Mutations in a minibinder against a Bacillus DUF309 domain-containing protein

Target, a DUF309 domain-containing protein from Bacillus: MYPYSYILFLSYFHGNRDYFECHEVLEEYWKSPEGNSERIWVGLIQTAVGFYHYRRGNLTGAKKMFKKSKNTLTSEQSALEKLGLDAKLYFKLLNEQIKKIENNQPYKSVNLPILDKKLLIECIEVCKEHSWTFGSAEAFPSADIIHKHKMRDRTEVEESRKEAIRKKRKSSF

Starting minibinder, 65 residues: MESLLERAFDELFRGPPDRAAKAAILERYRAEYERASSGGPGSEERYIARQILNYLEAQLDSFLD

This is the structural model for those sequences.
């Protein structure tokens, strides 16, 4: 079973491309007892933050974050595979983003290399609940998503996420 | 439908890394899915299967450049 916060991370990443929420949901999990401050979560967060900066035109910040993600995940290949990801393709993806930035190529959305059918189904179901198309390379989310910052009051978003997590834990018995 | 997706995953990810072979495999499974779904399972299962096949196709294309 995958942590539901990780399923939400993937659903934001592939659904509405809300890289800020990718960072928030997984950072909250990383700080929790269940996330146990493990490096794997930090590496995934750094990937999402890289794309956040890339889409906003901060190429220097994006490149820095993709390099940090690669360095963090170097010791985490087994953890990536336990999370249903192809570790080799994941590193290839990070290297390609760094290379594109060095060649001044514009941001383009990508999909993480998910190998596990069950994980894909869970993420697709979350995306469907929000009317997002999973894995779409389509255009541009709203300016609110692209330029999202930490807001002082995100209570409704956080409570809805916590409720979805509670429901998933309960049904997983 | 479920066994079709399991076979597709197995053949795509456990088979040889040759990209043309993987593309041909995926095309065959998409055709098989289209035939099976014309009188097949409910809309939820069809939607999920279609999204997974689209995702797998996009993965192959993302390595094309």
């Amino acid at each position: 079973m995958y942590p539901y916060s990780y399923i939400l991370f993937l659903s934001y990443f592939h659904g509405n491309r809300d890289y800020f929420e990718c960072h928030e949901v997984l950072e909250e999990y990383w700080k929790s007892p269940e996330g146990n401050s493990e490096r794997i979560w930090v590496g995934l967060i750094q990937t999402a933050v890289g794309f956040y900066h890339y889409r906003r035109g901060n190429l220097t910040g994006a490149k820095k974050m993709f390099k940090k993600s690669k360095n963090t995940l170097t010791s985490e290949q087994s953890a990536l595979e336990k999370l249903g990801l192809d570790a080799k393709l994941y590193f290839k993806l990070l290297n390609e983003q760094i290379k594109k930035i060095e060649n001044n190529q514009p941001y383009k959305s990508v999909n993480l290399p998910i190998l596990d059918k069950k994980l894909l189904i869970e993420c697709i179901e979350v995306c469907k609940e929000h009317s997002w198309t999973f894995g779409s390379a389509e255009a541009f989310p709203s300016a609110d998503i692209i330029h999202k910052h930490k807001m002082r009051d995100r209570t409704e978003v956080e409570e809805s996420r916590k409720e979805a997590i509670r429901k998933k834990r309960k049904s997983s018995f | 439908m479920e066994s079709l997706l399991e076979r597709a995953f197995d053949e795509l990810f456990r088979g040889p890394p040759d990209r043309a072979a993987k593309a041909a495999i995926l095309e065959r499974y998409r055709a098989e899915y289209e035939r099976a779904s014309s009188g097949g399972p409910g809309s939820e299962e069809r939607y999920i299967a279609r999204q997974i096949l689209n995702y797998l196709e996009a993965q192959l294309d993302s390595f094309l450049d």

The target site centred on the loop V110 to D116 and the helix after it, which presented K117, L120, I121, I124, E125 and K128. It also took in L89, K92, L93 and E96 on another helix, and the loop residues W132 to F134. Nothing was tested at the bench, and all structures and effects on binding were computed.

In the starting design, binder helix 1 placed F9 and F13 against target L115 and paired E6 with target K117. Binder helix 3 ran from E44 and Y47 at target K128, through I48, Q51 and I52 on the hydrophobic face of that helix, to Y55 at the central loop and F63 at target L89. Each round mutated the best design so far, called the parent sequence. Mutations always refer to the binder.

Round 1. With Q59E/F63Y, the binder's engagement with the target was predicted to be impaired. In the parent, Q59 had only grazed target N111, L112 and P113, while F63 rested on target L89. The variant could not be placed reliably, so there were no new contacts to show which mutation was responsible. The parent sequence was retained.

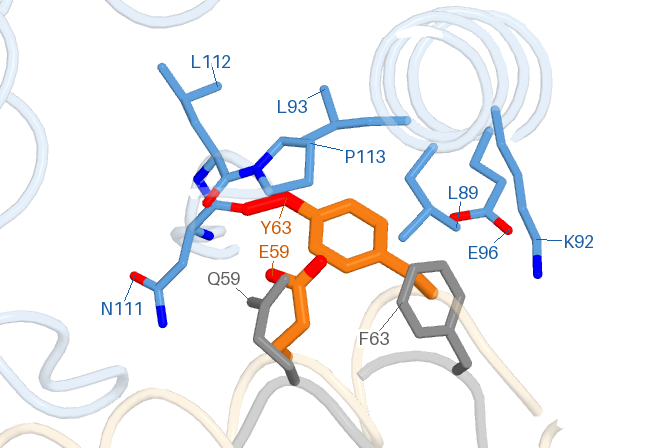
Q59E/F63Y near target L89, L93, N111 and P113, with old side chains in gray, new ones in orange and target residues in blue. These views use one predicted model apiece and draw its polar contacts as dashes; some don't hold up in repeat predictions, and the text doesn't count them.

Round 2. Compared with the parent sequence, the binder carrying F63Y alone showed about the same predicted affinity. The tyrosine kept the contact with target L89, reached L93 and hydrogen bonded to the backbone of N111. The cost of taking its hydroxyl out of water may have offset these additions. Its tolerance here pointed to Q59E, alone or in combination, as the liability in round 1. F63Y was not kept.

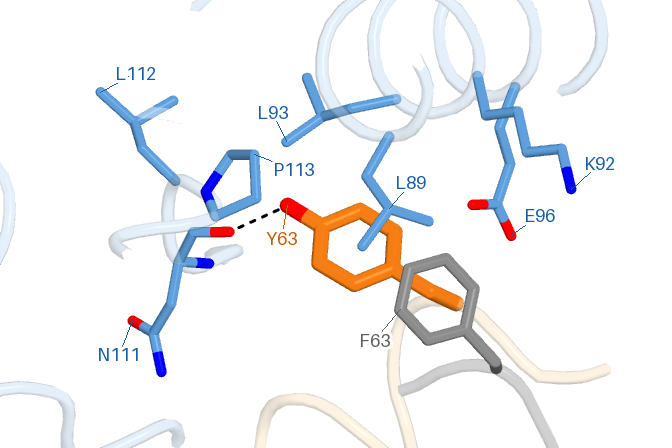
F63Y with target L89, K92, L93 and N111.

Round 3. As a variant of the parent sequence, L5I was a stronger binder in the prediction. Both leucine and isoleucine at this helix 1 position merely brushed target K117, so the contacts did not explain the gain. L5I was carried forward.

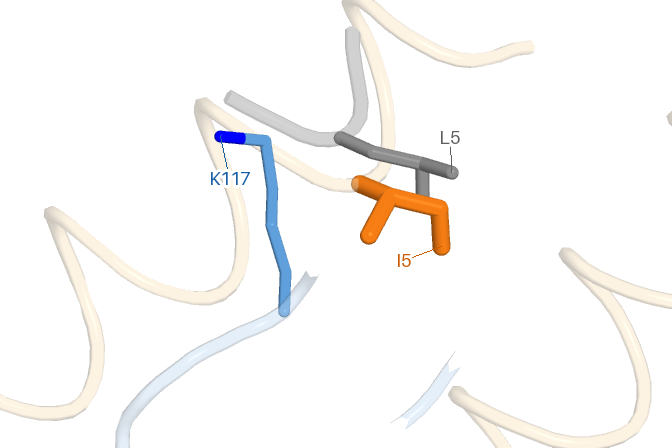
L5I beside target K117.

Round 4. The predicted effect of I52S/Y55L was much weaker binding. In the middle of helix 3, I52 had lain against target I124. Y55 had fitted against target N111, L120 and F134 while hydrogen bonding to the backbone of L112 and I114. No dependable pose emerged for the variant. Serine offers little nonpolar surface and a leucine side chain cannot hydrogen bond, so either change could have contributed. Both were dropped.

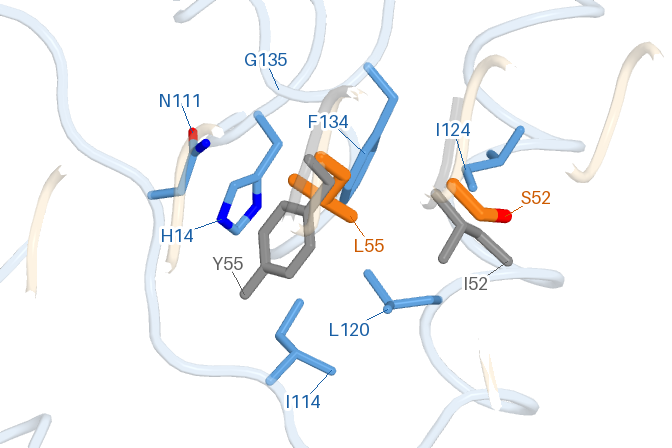
I52S/Y55L laid onto the earlier design's pose, with target N111, I114, L120, I124 and F134.

Round 5. In terms of modelled binding, E44W/Y55G was a large step backward. Binder E44 had formed a salt bridge with target K128, although it also sat near the like charge of E125. Tryptophan removed the charge, and glycine removed the whole Y55 side chain while probably loosening helix 3. The resulting complex was too uncertain to separate these effects, and the parent sequence stood.

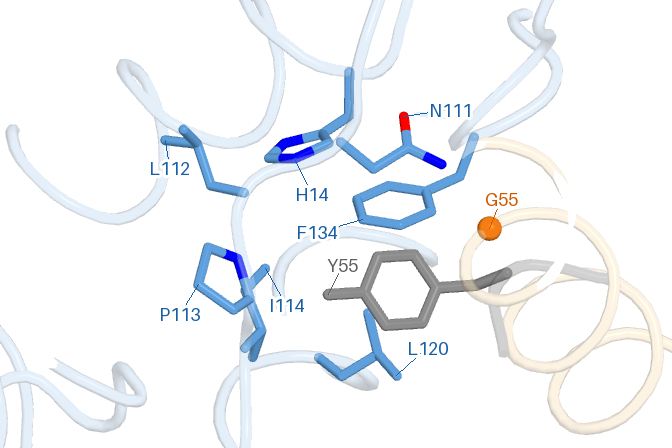
Y55G with target N111, L112, I114, L120 and F134.

Round 6. When the binder took on E44D/Y55I, its predicted engagement was severely impaired. Again no reliable pose was found, and the pair was discarded. Aspartate preserved the charge at position 44, whereas isoleucine lacked the ring and hydroxyl of Y55. Replacement of Y55 was common to rounds 4 to 6, suggesting that its combined packing and hydrogen bonding mattered, although none of these variants isolated it.

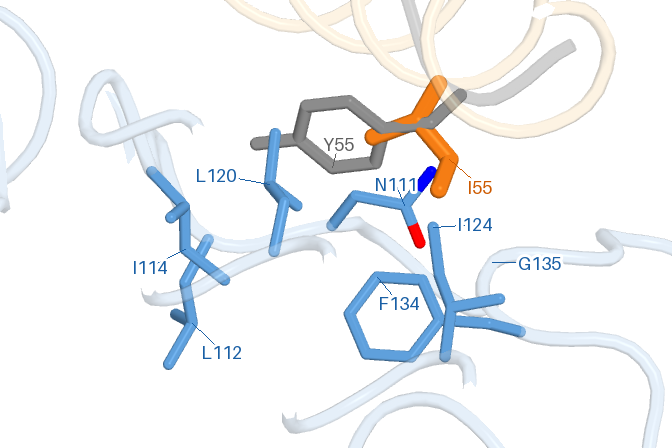
Y55I with target L112, I114, L120 and F134.

Round 7. Relative to the parent sequence, the binder carrying Q59H/S62Q showed a gain in computed affinity. Near the end of helix 3, H59 settled against target P113, which glutamine had only skimmed. S62 had lacked a lasting contact, but the longer Q62 reached target V110 and N111 and hydrogen bonded to the N111 backbone. Binder I5 also came to rest on target K117, and binder F63 added packing on target P113 and a backbone hydrogen bond to K92. Fuller coverage of the central loop plausibly explained the gain, with neither mutation separable from the other. Both were carried forward.

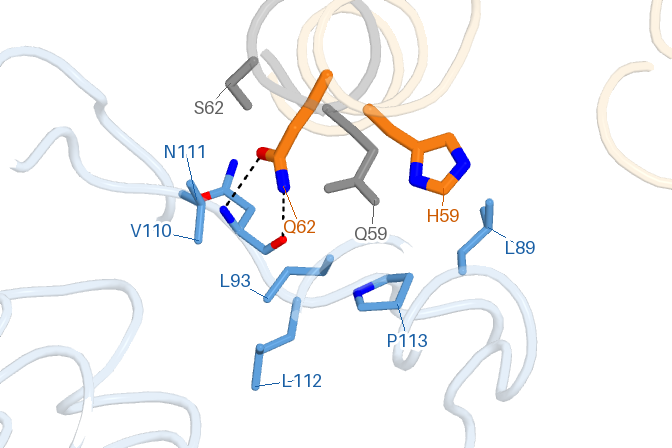
Q59H/S62Q with target V110, N111, L112 and P113.

Round 8. The G40L variant was predicted to be a stronger binder than its parent. Position 40 lay in a binder loop and made no persistent target contact as either residue, so the contacts offered no explanation. An effect on the binder's own conformation was possible, since leucine restricts a backbone more than glycine does. G40L joined the parent sequence.

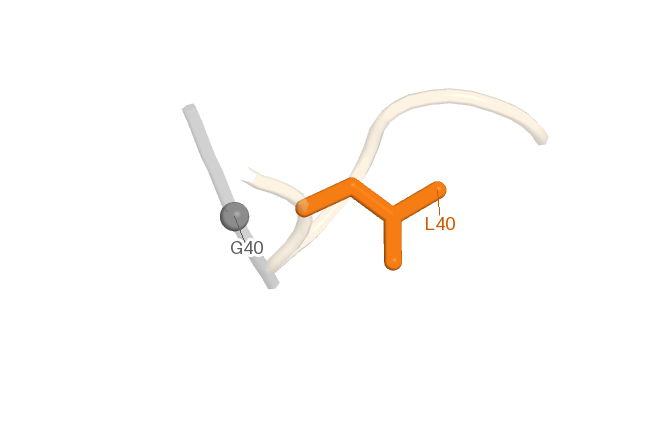
G40L, with no target residue near enough to be drawn.

Round 9. The expected effect of F13L/F63I was that binding became far weaker. L13 still touched target L115. I63 kept target L89 and the backbone hydrogen bond to K92, but did not reach L93 or P113 as the phenyl ring had, and binder Q62 lost its packing on target N111. New contacts from binder E44 to target K128 and binder I52 to target L120 evidently did not compensate. The smaller aliphatic side chains may have covered the two patches less well, but their shares of the loss were unresolved. Neither was kept.

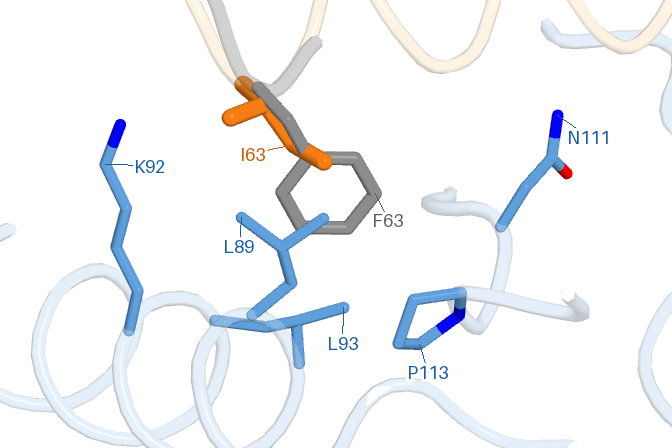
F63I with target L89, K92, L93 and P113.

Round 10. For predicted binding, F13H was a major setback relative to the parent sequence. Histidine still met target L115, but its polar ring was probably a poorer partner for leucine. Farther away, binder I52 lost target I121, and binder F63 lost target L89 and its hydrogen bond to K92, while binder H59 gained target N111. F13 was retained.

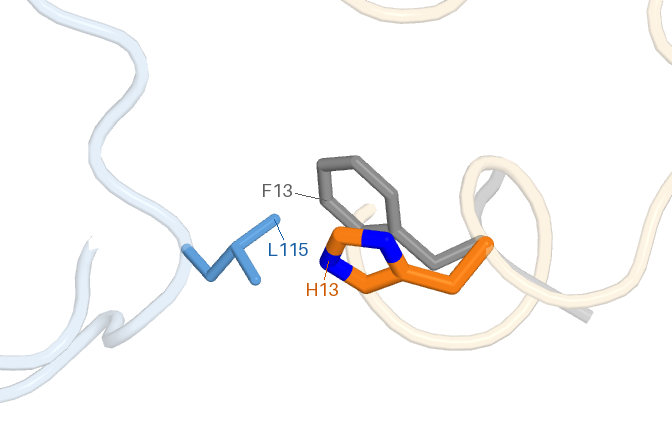
F13H beside target L115.

Round 11. With E6D/F9W, engagement with the target was predicted to be enhanced. The shorter D6 preserved the salt bridge to target K117. In the parent, F9 had contacted target K117 and L120, and the larger indole of W9 spread over L115 and D116 as well. Binder I52 exchanged target I124 for L120, and binder Y55 lost its packing on target N111. The broader aromatic contact was a plausible source of the gain, though it was not tested apart from E6D. Both mutations were carried forward.

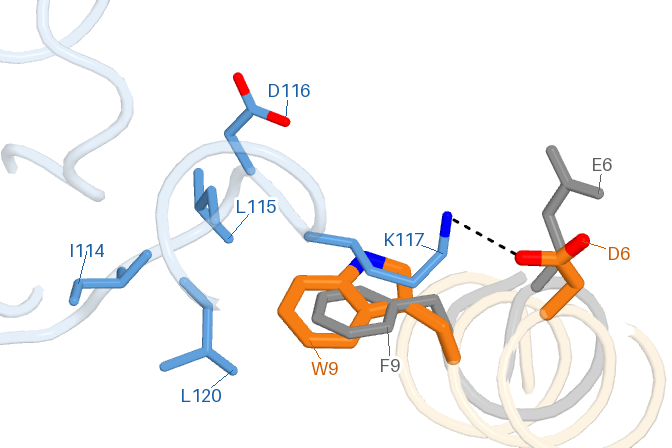
E6D/F9W with target L115, D116, K117 and L120.

Round 12. Against the parent sequence, the binder carrying Q51L showed a large loss of predicted affinity. Q51, on helix 3, had leaned on target I124. Leucine might seem a natural partner for isoleucine, yet the variant had no trustworthy placement, and the known contact did not account for the loss. Q51 stayed.

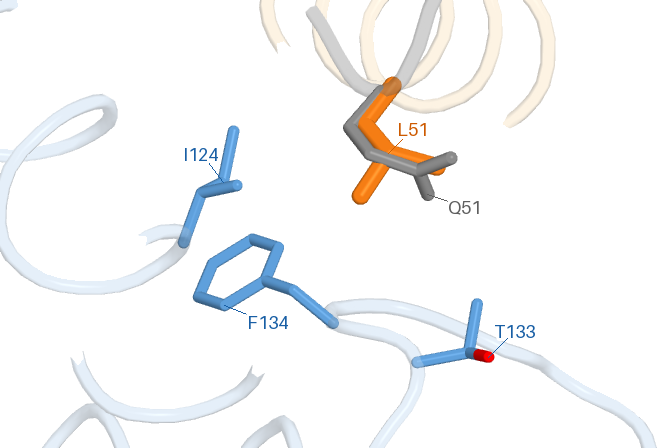
Q51L with target I124, T133 and F134.

Round 13. As a variant of the parent sequence, the reversion I5L was computed to be a far weaker binder. I5 had been packed against target K117, whereas leucine held no stable contact, and the return of binder Y55 to target N111 did not make up for it. The direction agreed with round 3, suggesting that branching close to the backbone suited this position. I5 was retained.

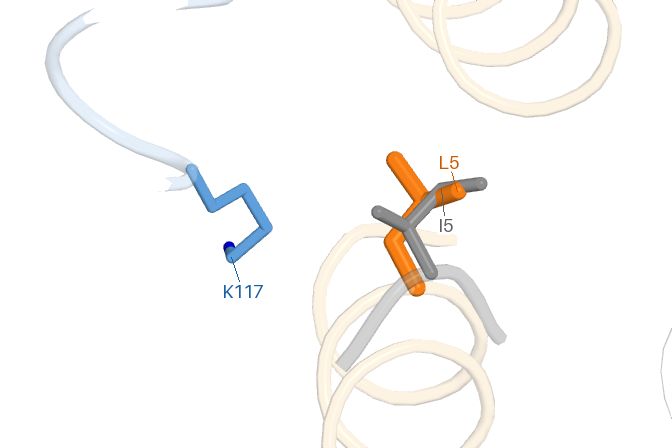
I5L beside target K117.

Round 14. The modelled effect of E44K was that binding became neither appreciably stronger nor weaker. Lysine replaced the like-charge approach to target E125 with packing and a salt bridge, and binder Y47 gained a contact with target I124. Surface salt bridges often yield little because water competes for both charges, and nearby target K128 may also have offset the benefit. E44K was not adopted.

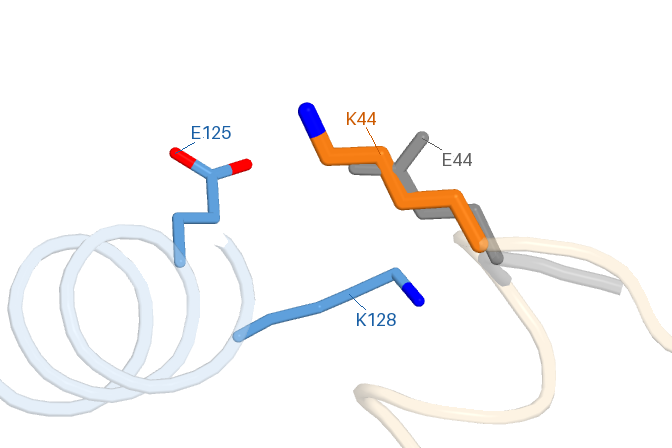
E44K with target E125 and K128.

Round 15. In terms of predicted binding, F13H/Q51L was a large step back from the parent sequence. L51 did rest on target I124 here, but H13 no longer held target L115. Binder Q62 lost target V110 and its hydrogen bond to N111, which binder H59 now contacted and bonded instead, and binder F63 lost its bond to target K92. Each mutation had been unfavorable alone, so both may have contributed. Neither was kept.

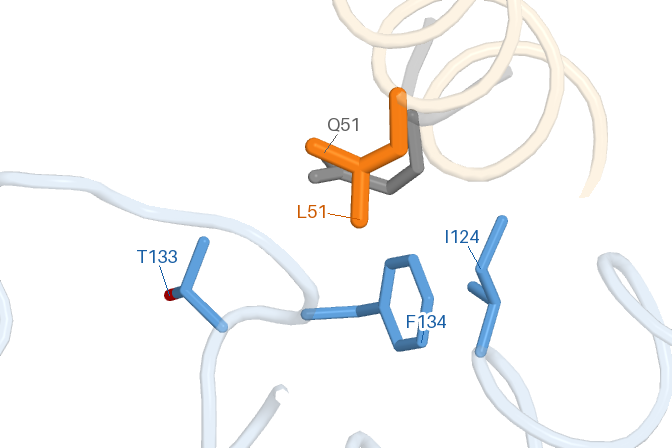
Q51L near target I124, T133 and F134.

Round 16. Once the binder took on Y47G/D65W, its engagement was expected to be greatly impaired. Glycine removed the ring that had lain on target K128, and binder I48 lost target E125. At the C-terminus, W65 reached target K92 where aspartate had made no regular contact. Binder W9 also gained a hydrogen bond to the target L115 backbone, and binder Y55 regained target N111. Lost packing and a glycine within helix 3 may have outweighed these additions, but neither mutation was isolated. The pair was discarded.

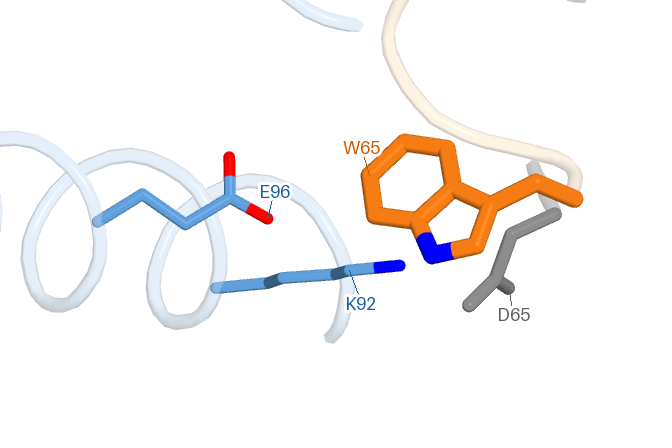
D65W with target K92 and E96.

The best design overall came from round 11 and carried L5I/E6D/F9W/G40L/Q59H/S62Q. It was predicted to bind far better than the starting design, with a confidently modelled interface.

Final sequence: MESLIDRAWDELFRGPPDRAAKAAILERYRAEYERASSGLPGSEERYIARQILNYLEAHLDQFLD

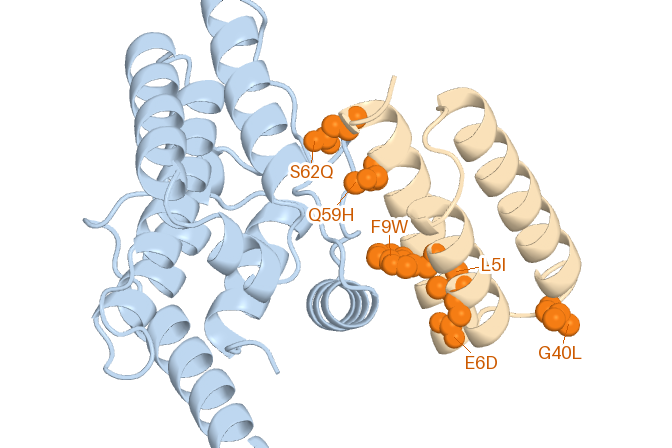
The whole final complex, with the target in pale blue, the binder in pale orange and side chains that differ from the start as orange spheres.

The predictions favored a binder that covered the target's hydrophobic residues while hydrogen bonding to the backbone of its central loop. On binder helix 1, this meant isoleucine at position 5 and an acid at 6 against target K117, tryptophan at 9 (tested only with D6) across target L115 to K117 and L120, and phenylalanine at 13 on target L115. On helix 3, it meant glutamine at 51, tyrosine at 55 for both packing and hydrogen bonds, the H59 and Q62 pair along target V110 to P113, and an aromatic ring at 63, where phenylalanine and tyrosine performed similarly. Binder Y47, I48 and I52 completed the packing on the target helix. Leucine was preferred to glycine at loop position 40 despite lacking a steady contact, while either charge was tolerated at 44.

The predictions disfavored leucine at 5 or 51, histidine at 13 and probably glutamate at 59. They also went against every variant that put a smaller residue in place of F13, Y47, I52, Y55 or F63, although most of that evidence came from paired mutations.